# Side-chain changes in a nanobody designed against Prp

The target was the ribosomal processing cysteine protease Prp from Thermotogaceae.

Target sequence: MIKIVFYTFKGGYSGFKINGHSNFDVKGKDIVCAAISALSQHTAKMLVKHCGARIVARQEGLLEVALNNIDNFSNVVLSEFKESIEDLQSQYPRNISLEVKEDANRHTVVCS

Starting nanobody, numbered sequentially along the chain: EVQLVESGGGLVQAGGSLRLSCVASGITISRRLMAWYRQPPGNERDWVATIDSGSTSYADSVKGRFTVSRDNAKNTLYLQMNSLEPEDTATYYCWDVRKNIWGQGTLVTVSS

The two are predicted to dock like this:
Amino acid sequence: MIKIVFYTFKGGYSGFKINGHSNFDVKGKDIVCAAISALSQHTAKMLVKHCGARIVARQEGLLEVALNNIDNFSNVVLSEFKESIEDLQSQYPRNISLEVKEDANRHTVVCS
Amino acid sequence: EVQLVESGGGLVQAGGSLRLSCVASGITISRRLMAWYRQPPGNERDWVATIDSGSTSYADSVKGRFTVSRDNAKNTLYLQMNSLEPEDTATYYCWDVRKNIWGQGTLVTVSS
Repeated sequence: MIKIVFYTFKGGYSGFKINGHSNFDVKGKDIVCAAISALSQHTAKMLVKHCGARIVARQEGLLEVALNNIDNFSNVVLSEFKESIEDLQSQYPRNISLEVKEDANRHTVVCS
Repeated sequence: EVQLVESGGGLVQAGGSLRLSCVASGITISRRLMAWYRQPPGNERDWVATIDSGSTSYADSVKGRFTVSRDNAKNTLYLQMNSLEPEDTATYYCWDVRKNIWGQGTLVTVSS
């Protein structure tokens, strides 16, 4: 099962974390793992390139991205990413866990 | 055209309750990141509550007293406010994060 957490701070998205616990058999053959990896890496690149996001962790089975500043563009990017994950979850409900959590330890906010 | 319209504000005694409504048009609010903010007289807008899909979070000052929810069939966001205090006096706004659209606000006055 791949666990995906979106973090919120004062109504905006402040980052996300992906942890894949069940995909070590995959050798690149798990279609769900491949789809999540492609979407998340694309999203991470957009946030780093255009929003000044930082990669908190990037290693096999783990990706964590945090925003230093929240703006309208980063909110659109993360909203679209979450919708794509929800669409995948509807097709693979036993392989994807999606949560939204308040980001208690991040206080960098840009109001629009 | 996307529009958010708040209603349900008014004058209430301390300890009382109110339910605010935010009716959306031009978007479907199901599963969207939305928030309630409030602006006390002479002050800046303060975050009150967030809802994203089924996950909710609250400012410390309202936790346990306020509940955010939505009715997808009515395309309406709610804020149930219980145990109201004079410090809750403010204009309350709903916010659709993805579109960066705010409602016009509804005034809540809590008398001692």

All structures and outcomes were computed rather than measured, so each binding change reflects how a model judged that variant's interface.

## 1. Variant p.Met34Phe

The starting design served as the first template, the running best against which a variant was compared. The change p.Met34Phe replaced a CDR1 residue that had no stable contact with the target. It was predicted to strengthen binding, and the variant became the template. Phe34 also stayed clear of the target, although binder Val97 gained contact with target Gly11. Any benefit was probably indirect, perhaps through altered packing within the nanobody.

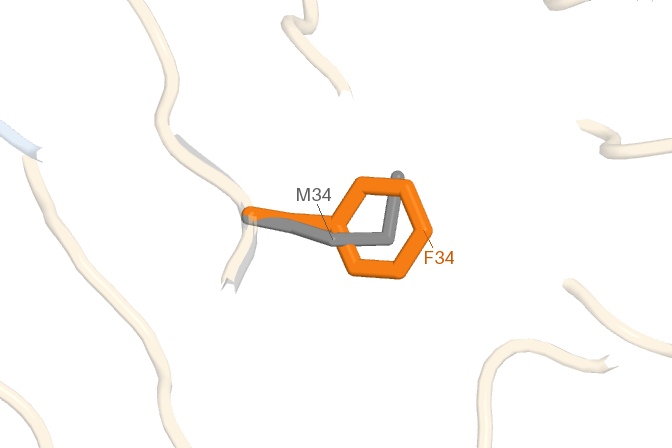
The p.Met34Phe site is shown with the old side chain in gray and the new one in orange, while target residues, blue in other close-ups, are too distant to appear. In every panel, a dashed line is a polar contact in that particular model; the description keeps to bonds found in a majority of the models.

## 2. Variant p.Arg98Tyr

In CDR3, p.Arg98Tyr replaced an arginine that touched Ser79 and formed salt bridges with Glu80 and Glu83 on a target helix. Predicted binding was essentially unchanged, and the template was kept. Tyr98 lay against target Val76, Ser79 and Glu80 and hydrogen-bonded to Glu80. The broader packing and the hydrogen bond appeared to offset the lost charge pairing.

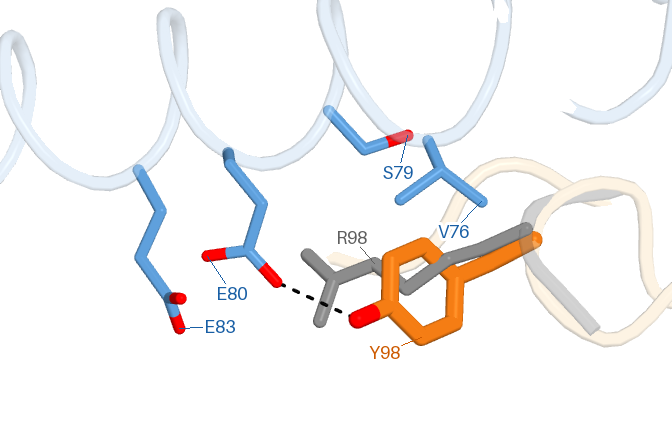
The p.Arg98Tyr change is shown with target Val76, Ser79, Glu80 and Glu83.

## 3. Variant p.Asp52Gly

Asp52 in CDR2 hydrogen-bonded to target Tyr13, formed a salt bridge with Lys82, and touched both residues and Val100. The variant p.Asp52Gly ranked lower and was dropped. Gly52 held no lasting contact, and neighboring binder Ser53 lost its hydrogen bonds to target Lys82 and Glu86. A new contact between binder Leu33 and target Thr8 did not compensate. The carboxylate probably anchored a polar network spanning a target strand and helix.

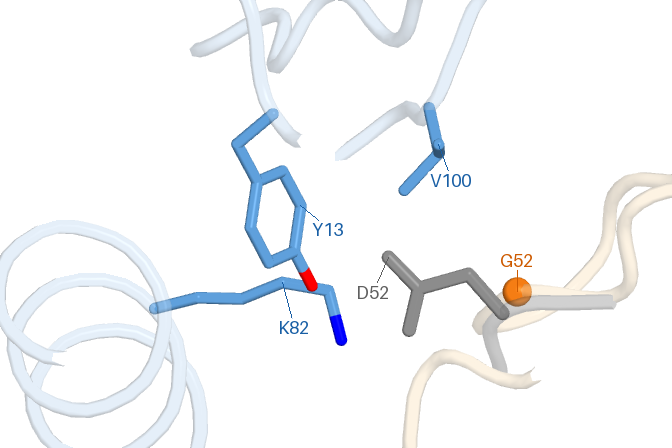
The p.Asp52Gly change is shown with target Tyr13, Lys82 and Val100.

## 4. Variant p.Leu33Val

The change p.Leu33Val shortened a CDR1 side chain that rested on target Gly11, Gly12 and Tyr13, where a loop enters a strand. It was predicted to weaken binding greatly and was not retained. Val33 reached only Tyr13, while binder Asp52 lost its hydrogen bond to target Tyr13 and its packing against Tyr13 and Lys82. Valine may have been too small to support the arrangement around the tyrosine.

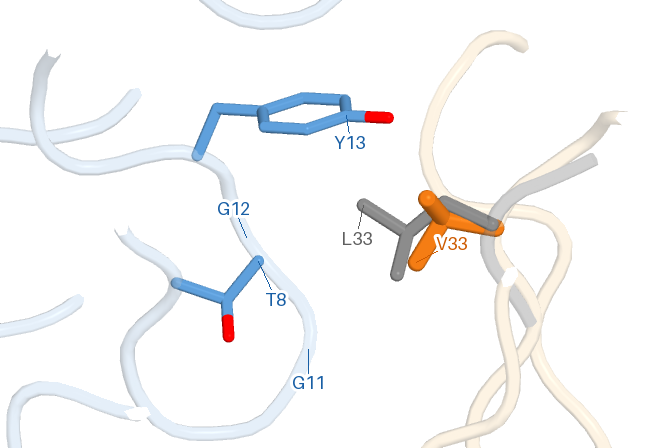
The p.Leu33Val change is shown with target Thr8, Gly11, Gly12 and Tyr13.

## 5. Variant p.Tyr58Leu/p.Arg98Phe

This variant combined p.Tyr58Leu, at a CDR2 residue that only grazed target Glu102, with p.Arg98Phe, at the arginine paired with target Glu80 and Glu83. It ranked far lower, leaving the template in place. Leu58 made no stable contact, and binder Asp52 packed less closely with target Lys82. Phe98 covered target Val76, Ser79 and Glu80 as tyrosine had, but could not hydrogen-bond to Glu80. Either the missing polar group or a structural role for Tyr58 could have mattered, as the changes were not tested separately.

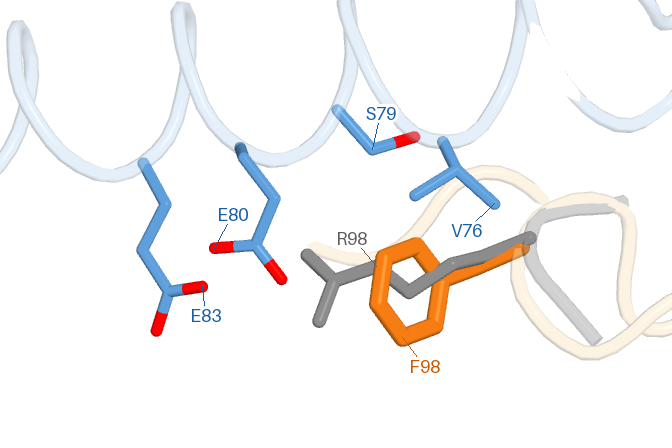
The p.Arg98Phe change is shown with target Val76, Ser79, Glu80 and Glu83.

## 6. Variant p.Leu33Ile

With p.Leu33Ile, the CDR1 leucine lying over target Gly11, Gly12 and Tyr13 was exchanged for its isomer. The change was predicted to boost binding and was carried forward. Like valine, Ile33 touched only Tyr13 in this model, so losing the glycine contacts could not by itself explain the valine result. Here binder Asp52 kept its hydrogen bond to target Tyr13, suggesting that the extra carbon helped preserve that arrangement. The contacts did not explain the advantage over leucine, since binder Arg31 and Asp52 lost packing against target Glu86 and Lys82, respectively.

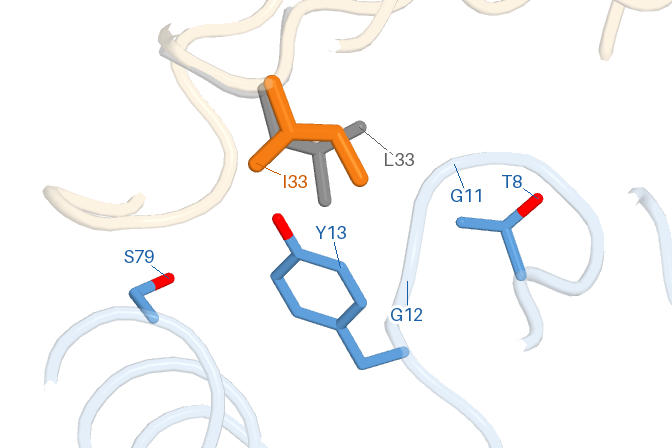
The p.Leu33Ile change is shown with target Thr8, Gly11, Gly12, Tyr13 and Ser79.

## 7. Variant p.Val97Asn

Val97 in CDR3 touched target Gly11 and Asn75. The polar replacement p.Val97Asn was predicted to diminish binding and was set aside. Asn97 hydrogen-bonded to Asn75 and the Gly11 backbone, but binder Asn100 lost its hydrogen bond and packing with target Asn72. Binder Arg31 also shifted from the backbone of target Lys82 toward Glu83 and Asp87. The new bonds may not have repaid the loss at Asn72 and the cost of removing water from an amide.

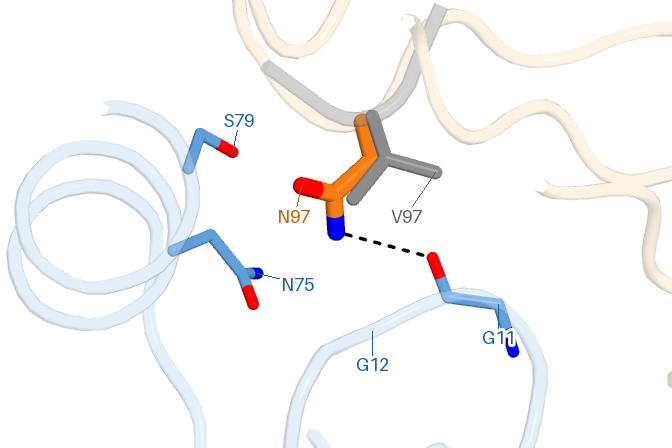
The p.Val97Asn change is shown with target Gly11, Gly12, Asn75 and Ser79.

## 8. Variant p.Trp95Phe

The change p.Trp95Phe reduced the size of a CDR3 aromatic residue that lay against target Gly11. The variant ranked about level with the template and was not adopted. Phe95 only brushed Gly11. Binder Tyr37 lost its hydrogen bond to the target Lys10 backbone, and binder Thr50 switched from the Gly11 backbone to that of Lys10. Binder Arg32 gained a salt bridge with target Glu83, so losses and gains may have balanced.

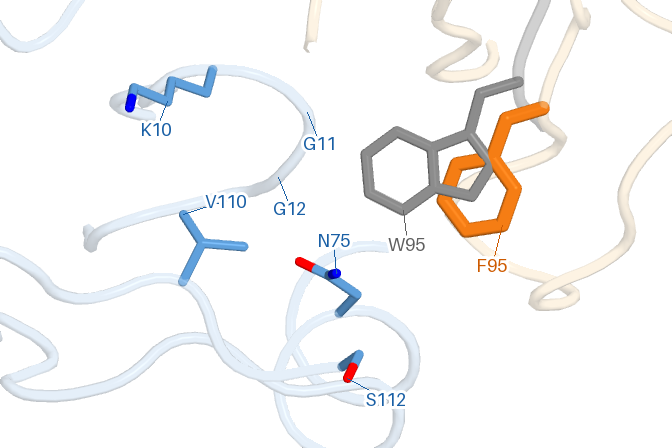
The p.Trp95Phe change is shown with target residues including Lys10, Gly11, Gly12 and Asn75.

## 9. Variant p.Gly54Leu/p.Arg98Tyr

Here p.Gly54Leu added a side chain at a CDR2 position with no stable target contact, and p.Arg98Tyr again replaced the arginine beside target Ser79, Glu80 and Glu83. The pair was predicted to strengthen binding, and both changes entered the template.

Leu54 settled against the target strand at Leu98, Glu99 and Val100, while Tyr98 repeated its earlier helix contacts, including the hydrogen bond to target Glu80. Binder Arg31 moved toward target Glu83 and Asp87, and binder Ser55 and Ser57 lost hydrogen bonds to the strand. Because p.Arg98Tyr alone had been neutral on an earlier template, new hydrophobic packing by Leu54 was a plausible source of the gain, although that change was never tested alone.

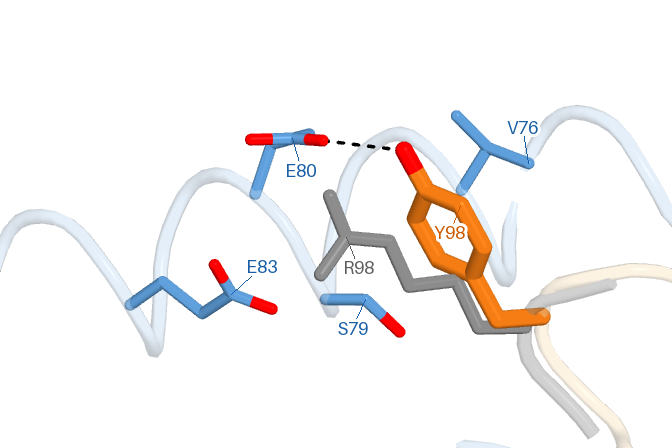
The p.Arg98Tyr change is shown with target Val76, Ser79, Glu80 and Glu83.

## 10. Variant p.Tyr98Glu

The change p.Tyr98Glu replaced the CDR3 ring that covered target Val76, Ser79 and Glu80 and hydrogen-bonded to Glu80. This variant ranked lower, so tyrosine stayed. Glu98 still touched Val76 and Ser79 but placed a negative charge near Glu80, and binder Arg32 lost its salt bridge with target Glu83. Repulsion from the acidic helix probably contributed, outweighing a regained hydrogen bond between binder Asn100 and target Asn72.

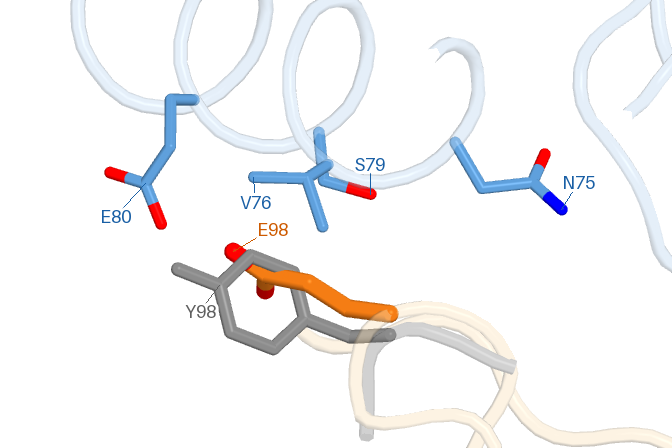
The p.Tyr98Glu change is shown with target Asn75, Val76, Ser79 and Glu80.

## 11. Variant p.Val97Asn

The change p.Val97Asn was repeated on the newer template, where the valine still touched target Gly11 and Asn75. Predicted binding stayed about the same, and valine was retained. Asn97 hydrogen-bonded to the Gly11 backbone and rested against Asn75, while binder Ile33 gained contact with target Gly12. This template already lacked the hydrogen bond between binder Asn100 and target Asn72, which may explain why the change cost less than in variant 7.

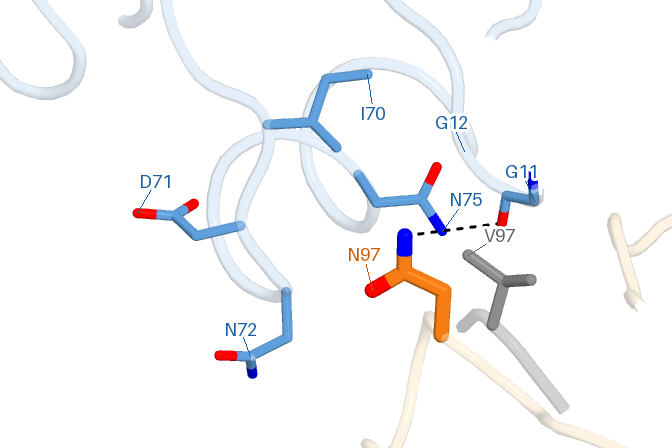
The p.Val97Asn change is shown with target residues including Gly11, Gly12, Asn72 and Asn75.

## 12. Variant p.Ser55Phe

Ser55 was a small CDR2 residue touching target Val100. Enlarging it through p.Ser55Phe was predicted to diminish binding sharply, and the variant was discarded. Phe55 contacted target Thr8, Gly11, Gly12, Tyr13 and Val100, but the nanobody shifted position. Binder Tyr37 lost its hydrogen bond to the target Lys10 backbone, and binder Asp52 and Ser57 separated from target Val100 and Glu102, respectively. The ring seemed to find room only by displacing established interactions.

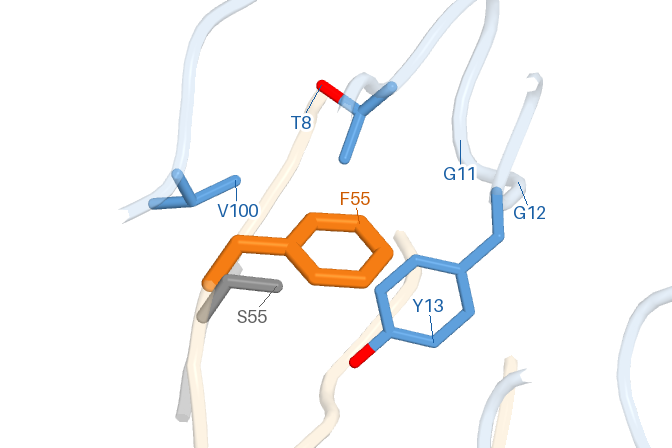
The p.Ser55Phe change is shown with target Thr8, Gly11, Gly12, Tyr13 and Val100, with the old binder superimposed on the new pose.

## 13. Variant p.Thr50Ile

In CDR2, p.Thr50Ile replaced a threonine that sat against target Gly11 and hydrogen-bonded to its backbone. The variant ranked far below the template and was not kept. Ile50 touched target Gly12 instead, and the pose moved. Binder Tyr37 lost its bond to the target Lys10 backbone, and binder Val97 left Gly11. A bulkier side chain without a hydroxyl was probably a poor match for the loop's exposed backbone.

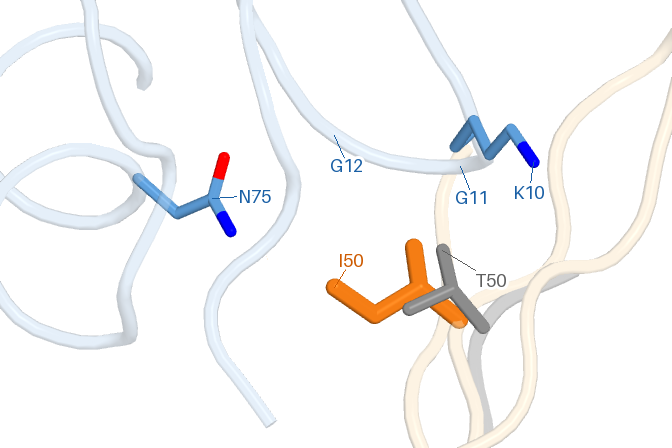
The p.Thr50Ile change is shown with target Lys10, Gly11, Gly12 and Asn75, with the old binder superimposed on the new pose.

## 14. Variant p.Tyr98Asp

The change p.Tyr98Asp put a short acidic residue in place of the tyrosine spanning target Val76, Ser79 and Glu80. It was predicted to weaken binding, and the template stood. Asp98 hydrogen-bonded to target Asn75 and Ser79 and touched Val76, but did not reach Glu80. The salt bridge from binder Arg32 to target Glu83 was again lost, and binder Trp95 moved from target Gly11 to Val110. As with glutamate, an acid appeared poorly suited to this negatively charged helix.

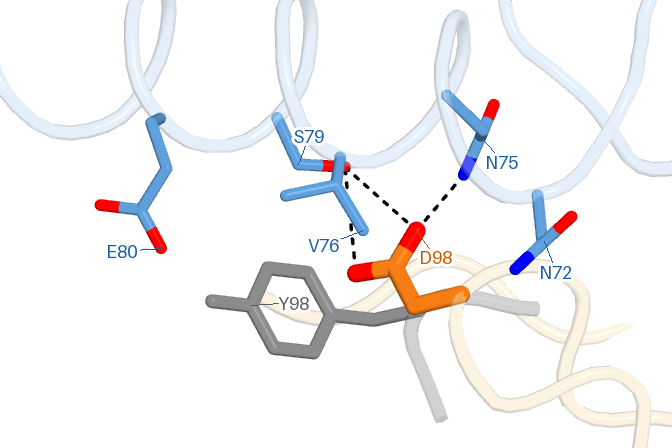
The p.Tyr98Asp change is shown with target Asn72, Asn75, Val76, Ser79 and Glu80.

## 15. Variant p.Ser57Thr/p.Tyr98Thr

This variant joined p.Ser57Thr, at a CDR2 residue touching target Glu102, with p.Tyr98Thr, at the ring contacting target Val76, Ser79 and Glu80. It ranked lower, and neither change was kept. Thr57 preserved the Glu102 contact, whereas Thr98 reached only target Asn75 and Val76, and binder Arg32 lost its salt bridge with target Glu83. Reduced coverage of the helix was a likely cause, though a contribution from Thr57 could not be excluded.

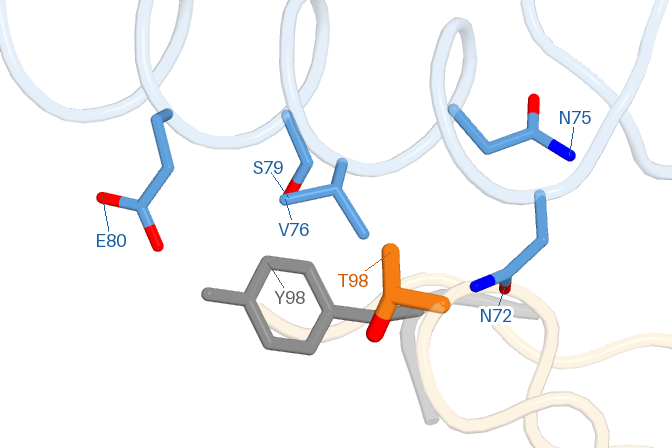
The p.Tyr98Thr change is shown with target Asn72, Asn75, Val76, Ser79 and Glu80.

## 16. Variant p.Asp52Tyr/p.Tyr58Arg

In CDR2, p.Asp52Tyr replaced the aspartate that engaged target Tyr13, Lys82 and Val100, and p.Tyr58Arg replaced the tyrosine that skimmed target Glu102. Together they were predicted to weaken binding severely, and the template was kept. The model could not place the nanobody reliably, so no new contacts could be assigned. Losing the carboxylate was a plausible cause, as in variant 3, but both variants that altered Tyr58 also ranked far lower, and the effects could not be separated.

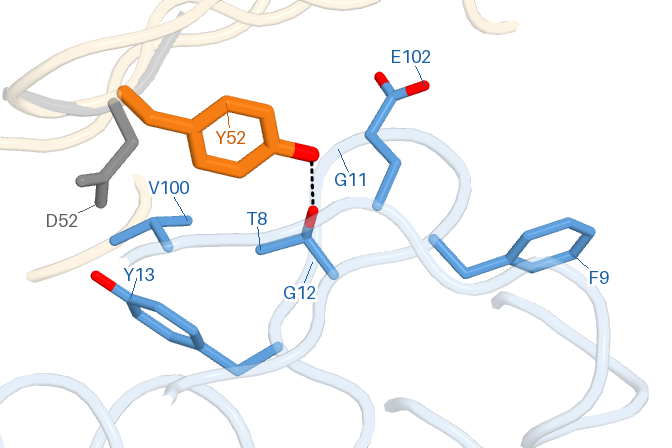
The p.Asp52Tyr change is shown with target residues including Gly11, Gly12, Tyr13, Val100 and Glu102.

## Final design and target preferences

The best design was variant 9, carrying p.Leu33Ile/p.Met34Phe/p.Gly54Leu/p.Arg98Tyr. It ranked far higher than the starting nanobody, and its interface was predicted with confidence.

Final sequence: EVQLVESGGGLVQAGGSLRLSCVASGITISRRIFAWYRQPPGNERDWVATIDSLSTSYADSVKGRFTVSRDNAKNTLYLQMNSLEPEDTATYYCWDVYKNIWGQGTLVTVSS

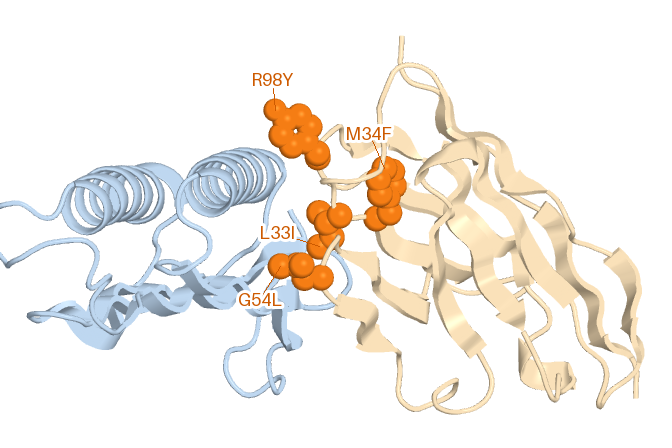
The final complex is shown with the target in pale blue, the binder in pale orange and the side chains that differ from the start as orange spheres.

Around the target's Lys10 to Tyr13 segment, the predictions favored a close fit with hydrogen bonds to the loop backbone, supplied by binder Tyr37 and Thr50. They favored isoleucine at binder position 33 against target Tyr13, with phenylalanine beside it at position 34, and aspartate at position 52 to link target Tyr13 and Lys82. Along the target's Leu98 to Val100 strand, they favored a small residue at binder position 55 and, less certainly, leucine at position 54.

On the acidic helix, the predictions favored a long side chain able to donate a hydrogen bond to target Glu80, either tyrosine or arginine at binder position 98. Binder Arg31 and Arg32 supplied complementary charge to target Glu83, Glu86 and Asp87, although neither was varied. The predictions argued against acidic residues at binder position 98, valine at 33, loss of the carboxylate at 52 and added bulk at 50 or 55, even where the replacement made new contacts.